User: A tryptophan on a helix marks this site on YfiT, a metal-dependent hydrolase from Priestia.

Target: METTIVKLNEWVVKLPKKLEVLSEAEASNRPAPKKWSPKEIVGHLCDSAIHNLQRFINVQHEKNPCVLTPYKQDEWVELQHYQDTSMKEVVALWRSLNKQIASVLLHIPIEKHMYQFELGDGKFVSLQWLAKDYIAHLEHHIKQIDAQMPLGGKEDEKRT

Starting nanobody: QVQLQESGGGLVQPGGSLRLSCAASGFTFSDSDMSWVRQAPGKGLEVVSDIDYDDGKAYYADSVRGRFTISRDNAKNTLYLQMNSLKPEDTAVYYCAKPVPPSEGGGNVYRGPGTQVTVSS

Folding the sequences together gives this model.
Amino acid sequence: METTIVKLNEWVVKLPKKLEVLSEAEASNRPAPKKWSPKEIVGHLCDSAIHNLQRFINVQHEKNPCVLTPYKQDEWVELQHYQDTSMKEVVALWRSLNKQIASVLLHIPIEKHMYQFELGDGKFVSLQWLAKDYIAHLEHHIKQIDAQMPLGGKEDEKRT
Amino acid sequence: QVQLQESGGGLVQPGGSLRLSCAASGFTFSDSDMSWVRQAPGKGLEVVSDIDYDDGKAYYADSVRGRFTISRDNAKNTLYLQMNSLKPEDTAVYYCAKPVPPSEGGGNVYRGPGTQVTVSS
């Protein structure tokens, strides 16, 4: 759990700084008609934060096995209308949600770390493993954003 | 394809010890987090212990903390569970499991057929 919280707190600082270099046009640019823009990818990370914040809280107080309910990520990104919101506002939402996730994770007592989620058909994961996977998912999408970052201007600026 | 095979179960008296083994194949064992899970008669599955692939950090259910030790041998593709100070409530089928990411809607937990552990006088 400690390594997971450290990584999350580092990203809460690093990701907003990484994204400051994008203009609104760059942040809103879909690389293809069916691909998310950088802003929509950050928006998806907000949606992931909303669902996982609920999961991390609910598993600690529910009496029965906590059922992990999947959500429809494409529908969520569309219905949130992130493309109509400034990148600055989407990043602020992401940062605030993840600060709260870090606080919740920090206060989970050790006896709850192995509490479990049920996925159906005898499938399950532990709370601590889901938190580790939450960071892995975050890092996956950061790489996706990096692949869409403008290269020419940044590389030219570093030559001098 | 993922294949997991547990062994080392048996009948043991309260206070006794057993060591479970899990032979793994069909995936890169050294890159995978691994778990031991159990199912007591008439109960659901319980995660007993997790072990991280990257730093080897181990996690334990409160009911087994201080009595059970998870370990792995990446050279042999084998997961272990050392069970000490066994109690009647530890009676269960024990499964080796490979968790899958649930972050985009969940996934499948791969597990073996299990090995029976019975703690009885």
């Amino acid at each position: 759990m400690e390594t997971t919280i450290v990584k999350l707190n580092e990203w809460v600082v690093k990701l907003p700084k990484k994204l400051e270099v994008l203009s609104e046009a760059e942040a809103s640019n879909r690389p293809a008609p069916k691909k998310w823009s950088p802003k929509e990818i950050v928006g998806h990370l907000c949606d992931s934060a909303i669902h996982n914040l609920q999961r991390f809280i609910n598993v600690q107080h529910e009496k029965n096995p906590c059922v992990l309910t999947p959500y429809k990520q494409d529908e969520w990104v569309e219905l949130q209308h992130y493309q109509d919101t400034s990148m600055k506002e989407v990043v602020a939402l992401w940062r605030s949600l993840n600060k709260q996730i870090a606080s919740v994770l920090l206060h989970i007592p050790i006896e709850k770390h192995m509490y479990q989620f049920e996925l159906g058909d005898g499938k399950f994961v532990s709370l601590q493993w889901l938190a580790k996977d939450y960071i892995a998912h975050l890092e996956h999408h950061i790489k996706q954003i990096d692949a869409q970052m403008p290269l020419g201007g940044k590389e030219d600026e570093k030559r001098t | 394809q993922v294949q997991l095979q547990e062994s080392g179960g048996g009948l043991v008296q309260p206070g006794g010890s057993l060591r479970l083994s899990c032979a793994a194949s069909g995936f890169t064992f050294s890159d995978s987090d691994m778990s031991w899970v159990r199912q007591a008669p008439g109960k659901g599955l319980e995660v007993v212990s997790d072990i991280d692939y990257d730093d080897g950090k181990a996690y334990y259910a409160d009911s087994v903390r201080g009595r059970f030790t998870i370990s792995r041998d990446n050279a042999k593709n084998t997961l272990y569970l050392q069970m000490n100070s066994l109690k009647p409530e530890d009676t269960a089928v024990y499964y080796c499991a490979k968790p899958v990411p649930p972050s985009e809607g969940g996934g499948n937990v791969y597990r073996g057929p299990g090995t029976q552990v019975t703690v009885s006088s």

How do they meet?

Expert: Binder D33, P99 and P101 lie against that tryptophan, W129, while binder D33, D52 and D54 pair with target K132. Numbering is sequential along each chain, not by antibody convention. All structures and outcomes here are computed predictions, not laboratory measurements.

User: Call the best design so far the template. As a first step, assess whether D52E damages binding.

Expert: It does; predicted binding suffers greatly. In CDR2, D52 forms a salt bridge with target K132, whereas the variant cannot be placed reliably. Glutamate keeps the charge, so its extra length may be the problem.

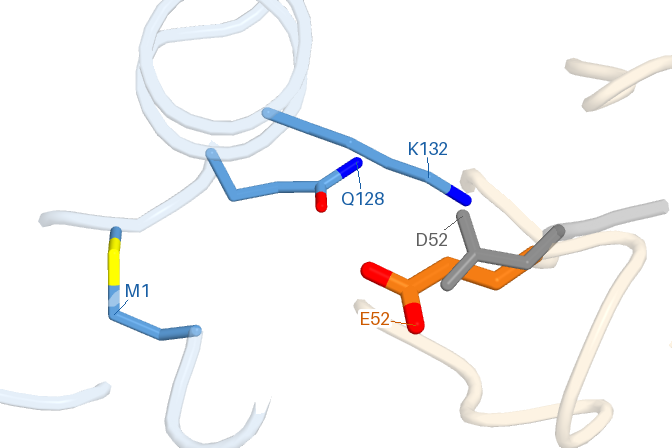
D52E near target M1, Q128 and K132, with the old side chain gray, the new one orange and target residues blue. In every panel, a dashed line is a polar contact in that particular model; some don't hold up in repeat predictions, and the text doesn't count them.

User: Does P99S improve complementarity at the interface?

Expert: No, modelled binding worsens sharply. The CDR3 proline rests against target W129, and with serine no dependable pose emerges. A small polar group probably replaces that rigid, nonpolar ring poorly.

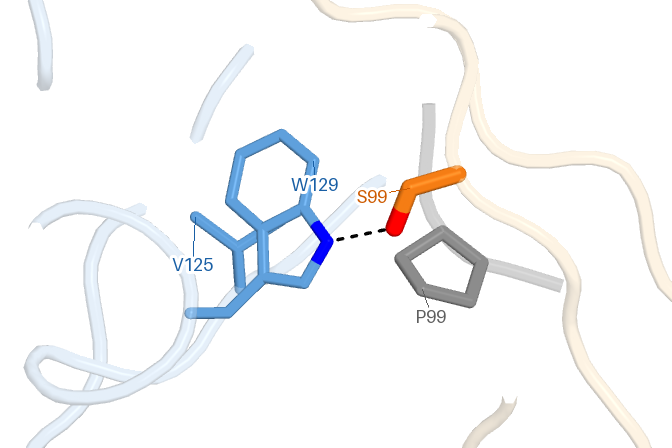
P99S beside target V125 and W129.

User: Claim: S103H with V109W binds better than the template. Agree or disagree?

Expert: Disagree; it is predicted to bind far worse. Binder S103 hydrogen-bonds to target D133, and V109 touches target K123. Bulkier rings may crowd these spots, but the variant's placement is uncertain and neither mutation is isolated.

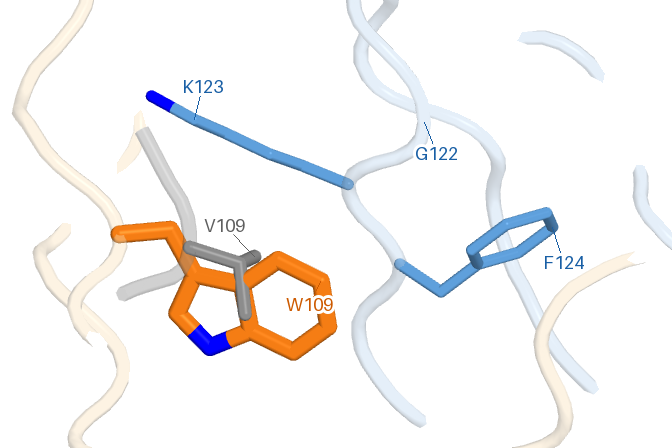
V109W with target G122, K123 and F124.

User: Would D52T, Y53Q and G107A together raise or lower binding?

Expert: Lower it greatly, by prediction, leaving no trustworthy pose. Binder Y53 and G107 only graze the target, so losing the charge that pairs with target K132 is a plausible, unproven cause.

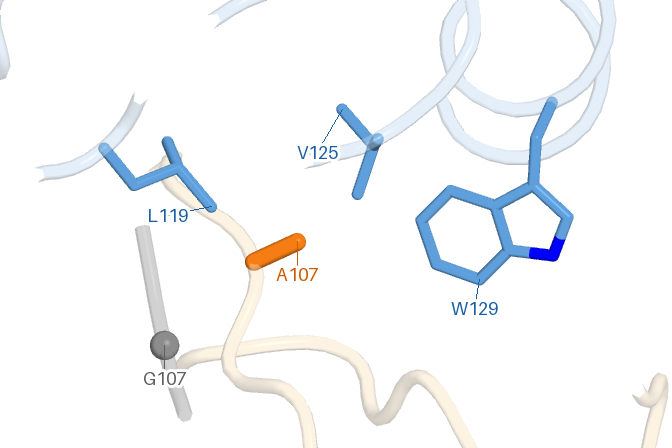
G107A, overlaid on the earlier pose, near target L119, V125 and W129.

User: Do D33F, P99W and N108D render the binder less effective?

Expert: Yes, far less in the prediction. Binder D33, in CDR1, bonds to target W129 and K132, P99 touches W129, and N108 hydrogen-bonds to target K123. The new arrangement is unresolved, though two added aromatics could overcrowd the tryptophan.

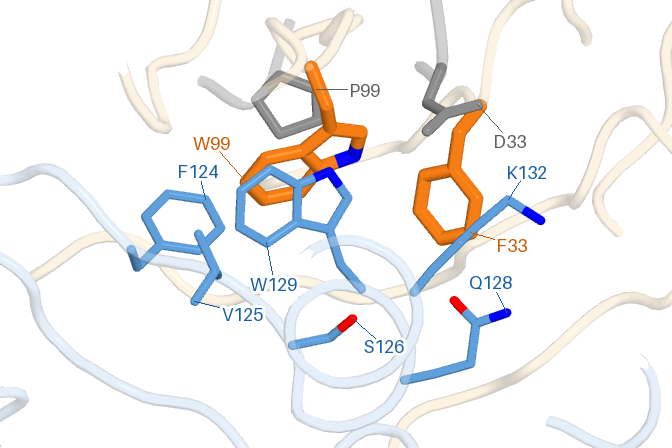
D33F and P99W around target S126, Q128, W129 and K132.

User: Assess whether D54Q, Y59S and V100Y damage binding.

Expert: They do; computed binding suffers heavily. They remove an acid facing target K132 and a ring lying on target M114 and Q128, while adding bulk near target W129. No reliable pose results, and their effects cannot be separated.

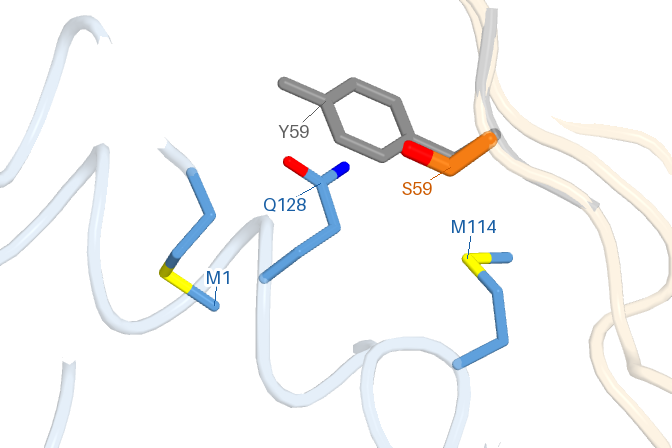
Y59S, overlaid on the earlier pose, with target M1, M114 and Q128.

User: Does D50L improve the fit?

Expert: No, predicted binding is much worse, with no settled pose. In CDR2, D50 touches target M114 and hydrogen-bonds to target S126 and Q128. Leucine's side chain cannot form those bonds, which likely explains the loss.

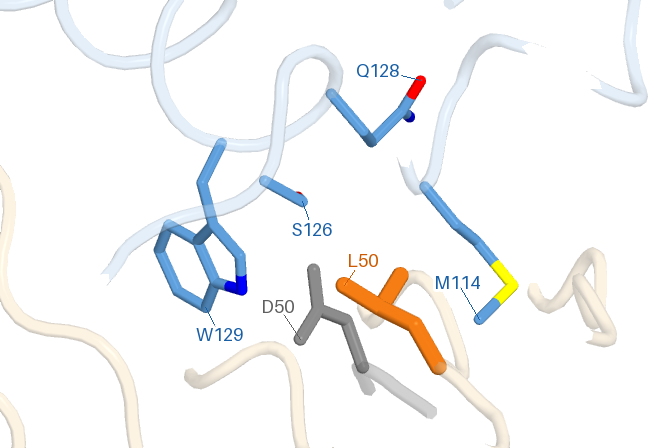
D50L among target M114, S126, Q128 and W129.

User: Claim: P99E with S103I beats the template. Agree or disagree?

Expert: Disagree; modelled binding is far worse. The binder gives up the proline against target W129 and the hydroxyl near target D133. Either could matter, and the new contacts are uncertain.

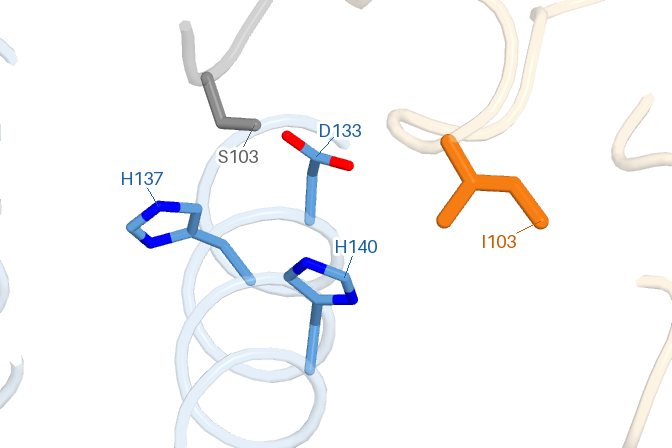
S103I, overlaid on the earlier pose, near target D133, H137 and H140.

User: Relative to the template, still the starting design, would G106P with V109T raise or lower binding?

Expert: Raise it, the prediction says, so both enter the template. In CDR3, G106 grazes target L119 and V109 touches target K123, but neither replacement holds a steady contact. Binder V100 now meets K123, while binder V37 and V47 leave target F124. These contacts don't explain the gain; proline might stiffen the loop.

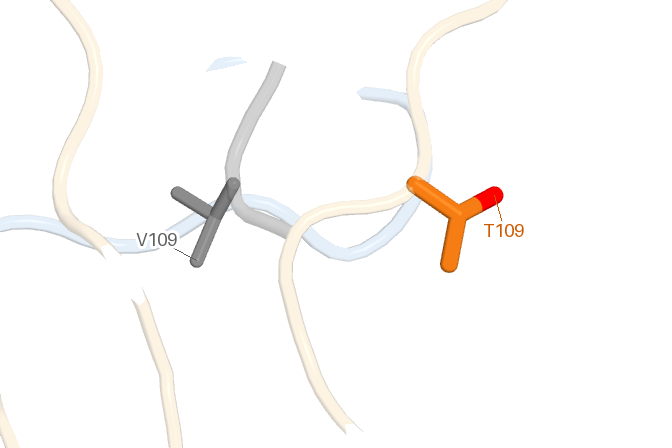
V109T, with the old binder overlaid on the new pose.

User: Do P101H and P102E make this new template less effective?

Expert: Yes, predicted binding falls steeply. Binder P101 lies against target W129 and D133, and P102 against target L68, L119 and L130. The variant has no credible pose; a charge among those leucines is plausibly costly, as is losing proline rigidity.

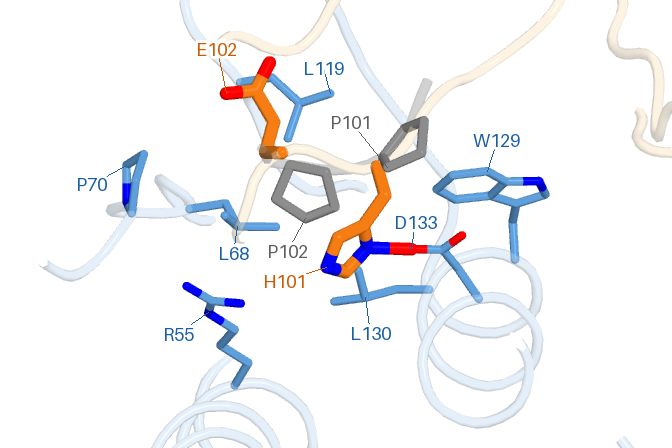
P101H and P102E near target L68, L119, W129, L130 and D133.

User: Assess whether Y53G damages binding.

Expert: It doesn't; predicted binding is about the same, and the template stays. This CDR2 tyrosine has no lasting target contact and glycine only brushes target K132, so the ring seems dispensable.

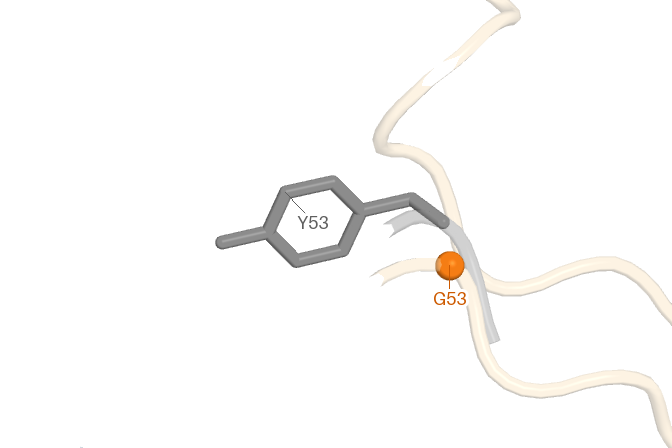
Y53G, with no target residue near enough to draw.

User: Do D50G and P101Q improve complementarity?

Expert: No, computed binding worsens greatly and the pose becomes unreliable. Glycine lacks the acid that bonds to target S126 and Q128, and glutamine replaces a ring against target W129. Both losses may contribute.

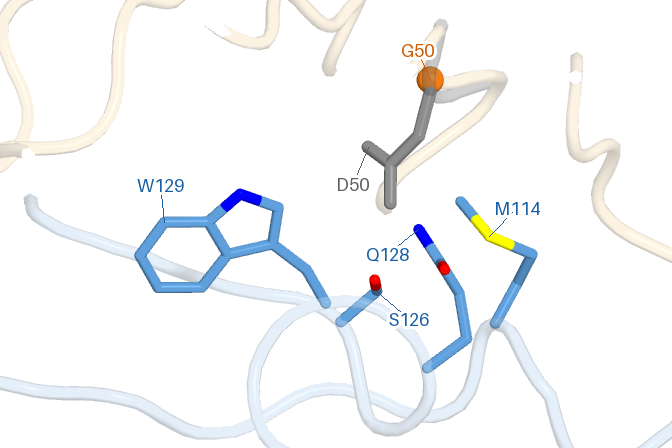
D50G, overlaid on the earlier pose, with target M114, S126, Q128 and W129.

User: Claim: Y59T, V100I and N108D make a better binder. Agree or disagree?

Expert: Disagree; expected binding is far worse. In the template, Y59 covers target M114 and Q128, while V100 touches target K123 and N108 skims it. The variant's contacts are unclear. Losing the tyrosine ring is one suspect, as with Y59S, but N108D also recurs in losing variants.

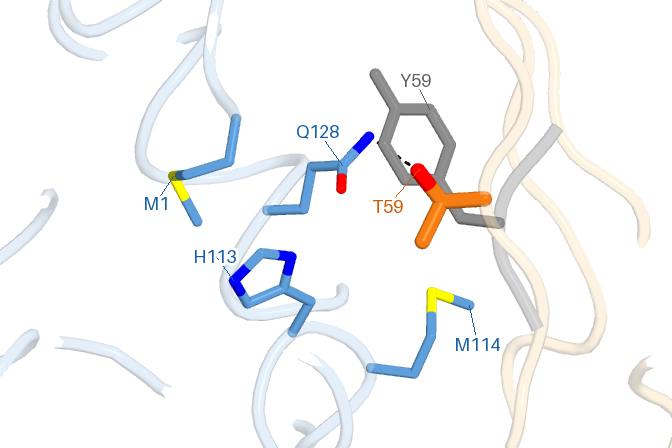
Y59T beside target M1, H113, M114 and Q128.

User: Would Y53G, A58G and T109V raise or lower binding?

Expert: Raise it greatly, as modelled, and all three join the template. Unlike threonine, the restored valine rests on target K123, perhaps suiting the lysine's nonpolar stem. Binder D33, L45 and V47 gain packing against target K132, G122 and F124 respectively, though V100 and P102 lose some. Binder position 58 has no steady contact either way. Y53G alone is neutral, so the gain seems to need at least one of the others.

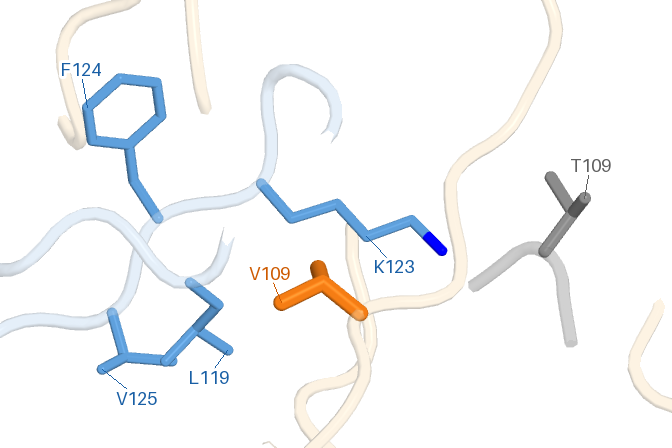
T109V, with the old binder overlaid on the new pose, near target L119, K123, F124 and V125.

User: Does K57E render the binder less effective?

Expert: Yes, much less by prediction. In CDR2, K57 forms a salt bridge with target E2, whereas glutamate merely grazes target M1. Reversing the charge probably turns attraction into repulsion.

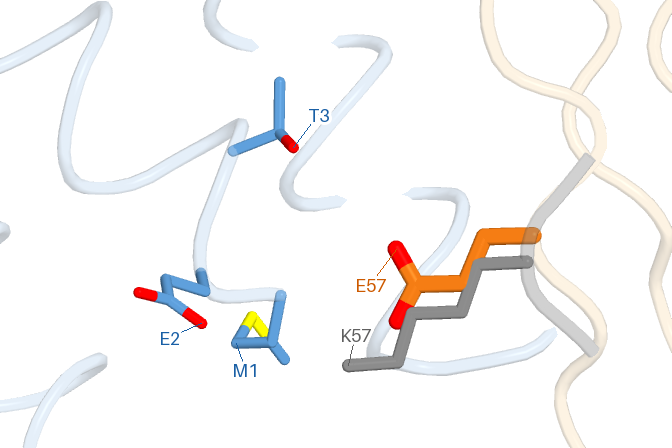
K57E beside target M1, E2 and T3.

User: Assess whether P102L damages binding.

Expert: It doesn't; predicted binding improves, and the mutation is kept. Leucine retains proline's contacts with target W129 and D133, reaches target L68 and adds a backbone hydrogen bond to D133. Its longer nonpolar side chain and its backbone NH, which proline lacks, may both help.

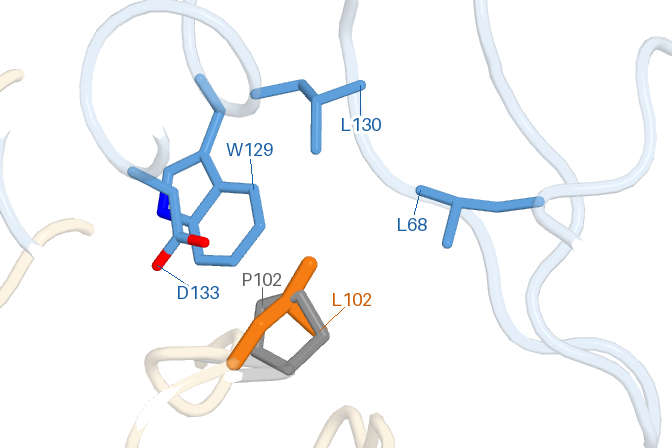
P102L among target L68, W129, L130 and D133.

User: Which design comes out best?

Expert: The one carrying Y53G, A58G, P102L and G106P. It is predicted to bind far better than the start, with a confidently modelled interface.

Final nanobody: QVQLQESGGGLVQPGGSLRLSCAASGFTFSDSDMSWVRQAPGKGLEVVSDIDGDDGKGYYADSVRGRFTISRDNAKNTLYLQMNSLKPEDTAVYYCAKPVPLSEGPGNVYRGPGTQVTVSS

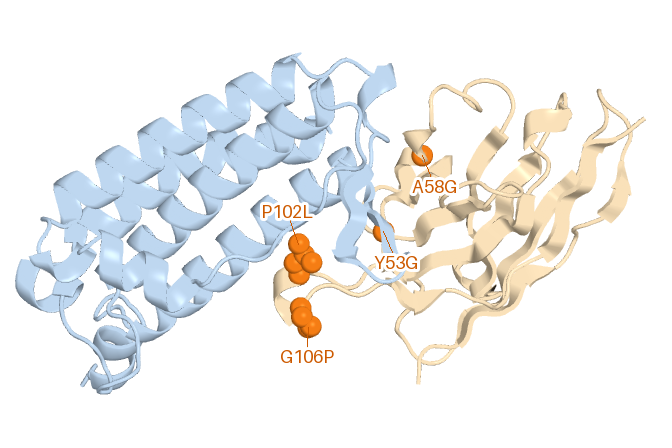
The final complex, with the target pale blue, the binder pale orange and side chains that differ from the start as orange spheres.

User: What does this target want from a binder?

Expert: The predictions favor aspartates at binder positions 33, 52 and 54 around target K132, and at 50 facing target S126 and Q128. They also favor lysine over glutamate at binder 57, although its salt bridge is not evident in the final complex.

For packing, they favor binder P99 and L102 against target W129, Y59 over target M114, and V109 on target K123. Framework L45 and V47, never varied, lie on target F124 and make backbone hydrogen bonds to target Q116.

The single mutations argue against lengthening binder D52, making D50 nonpolar, putting serine at 99 or reversing the charge at 57. Shrinking Y59, replacing P101, charging position 102 or crowding the target's tryptophan also looks unfavorable, though that evidence comes only from combined mutations.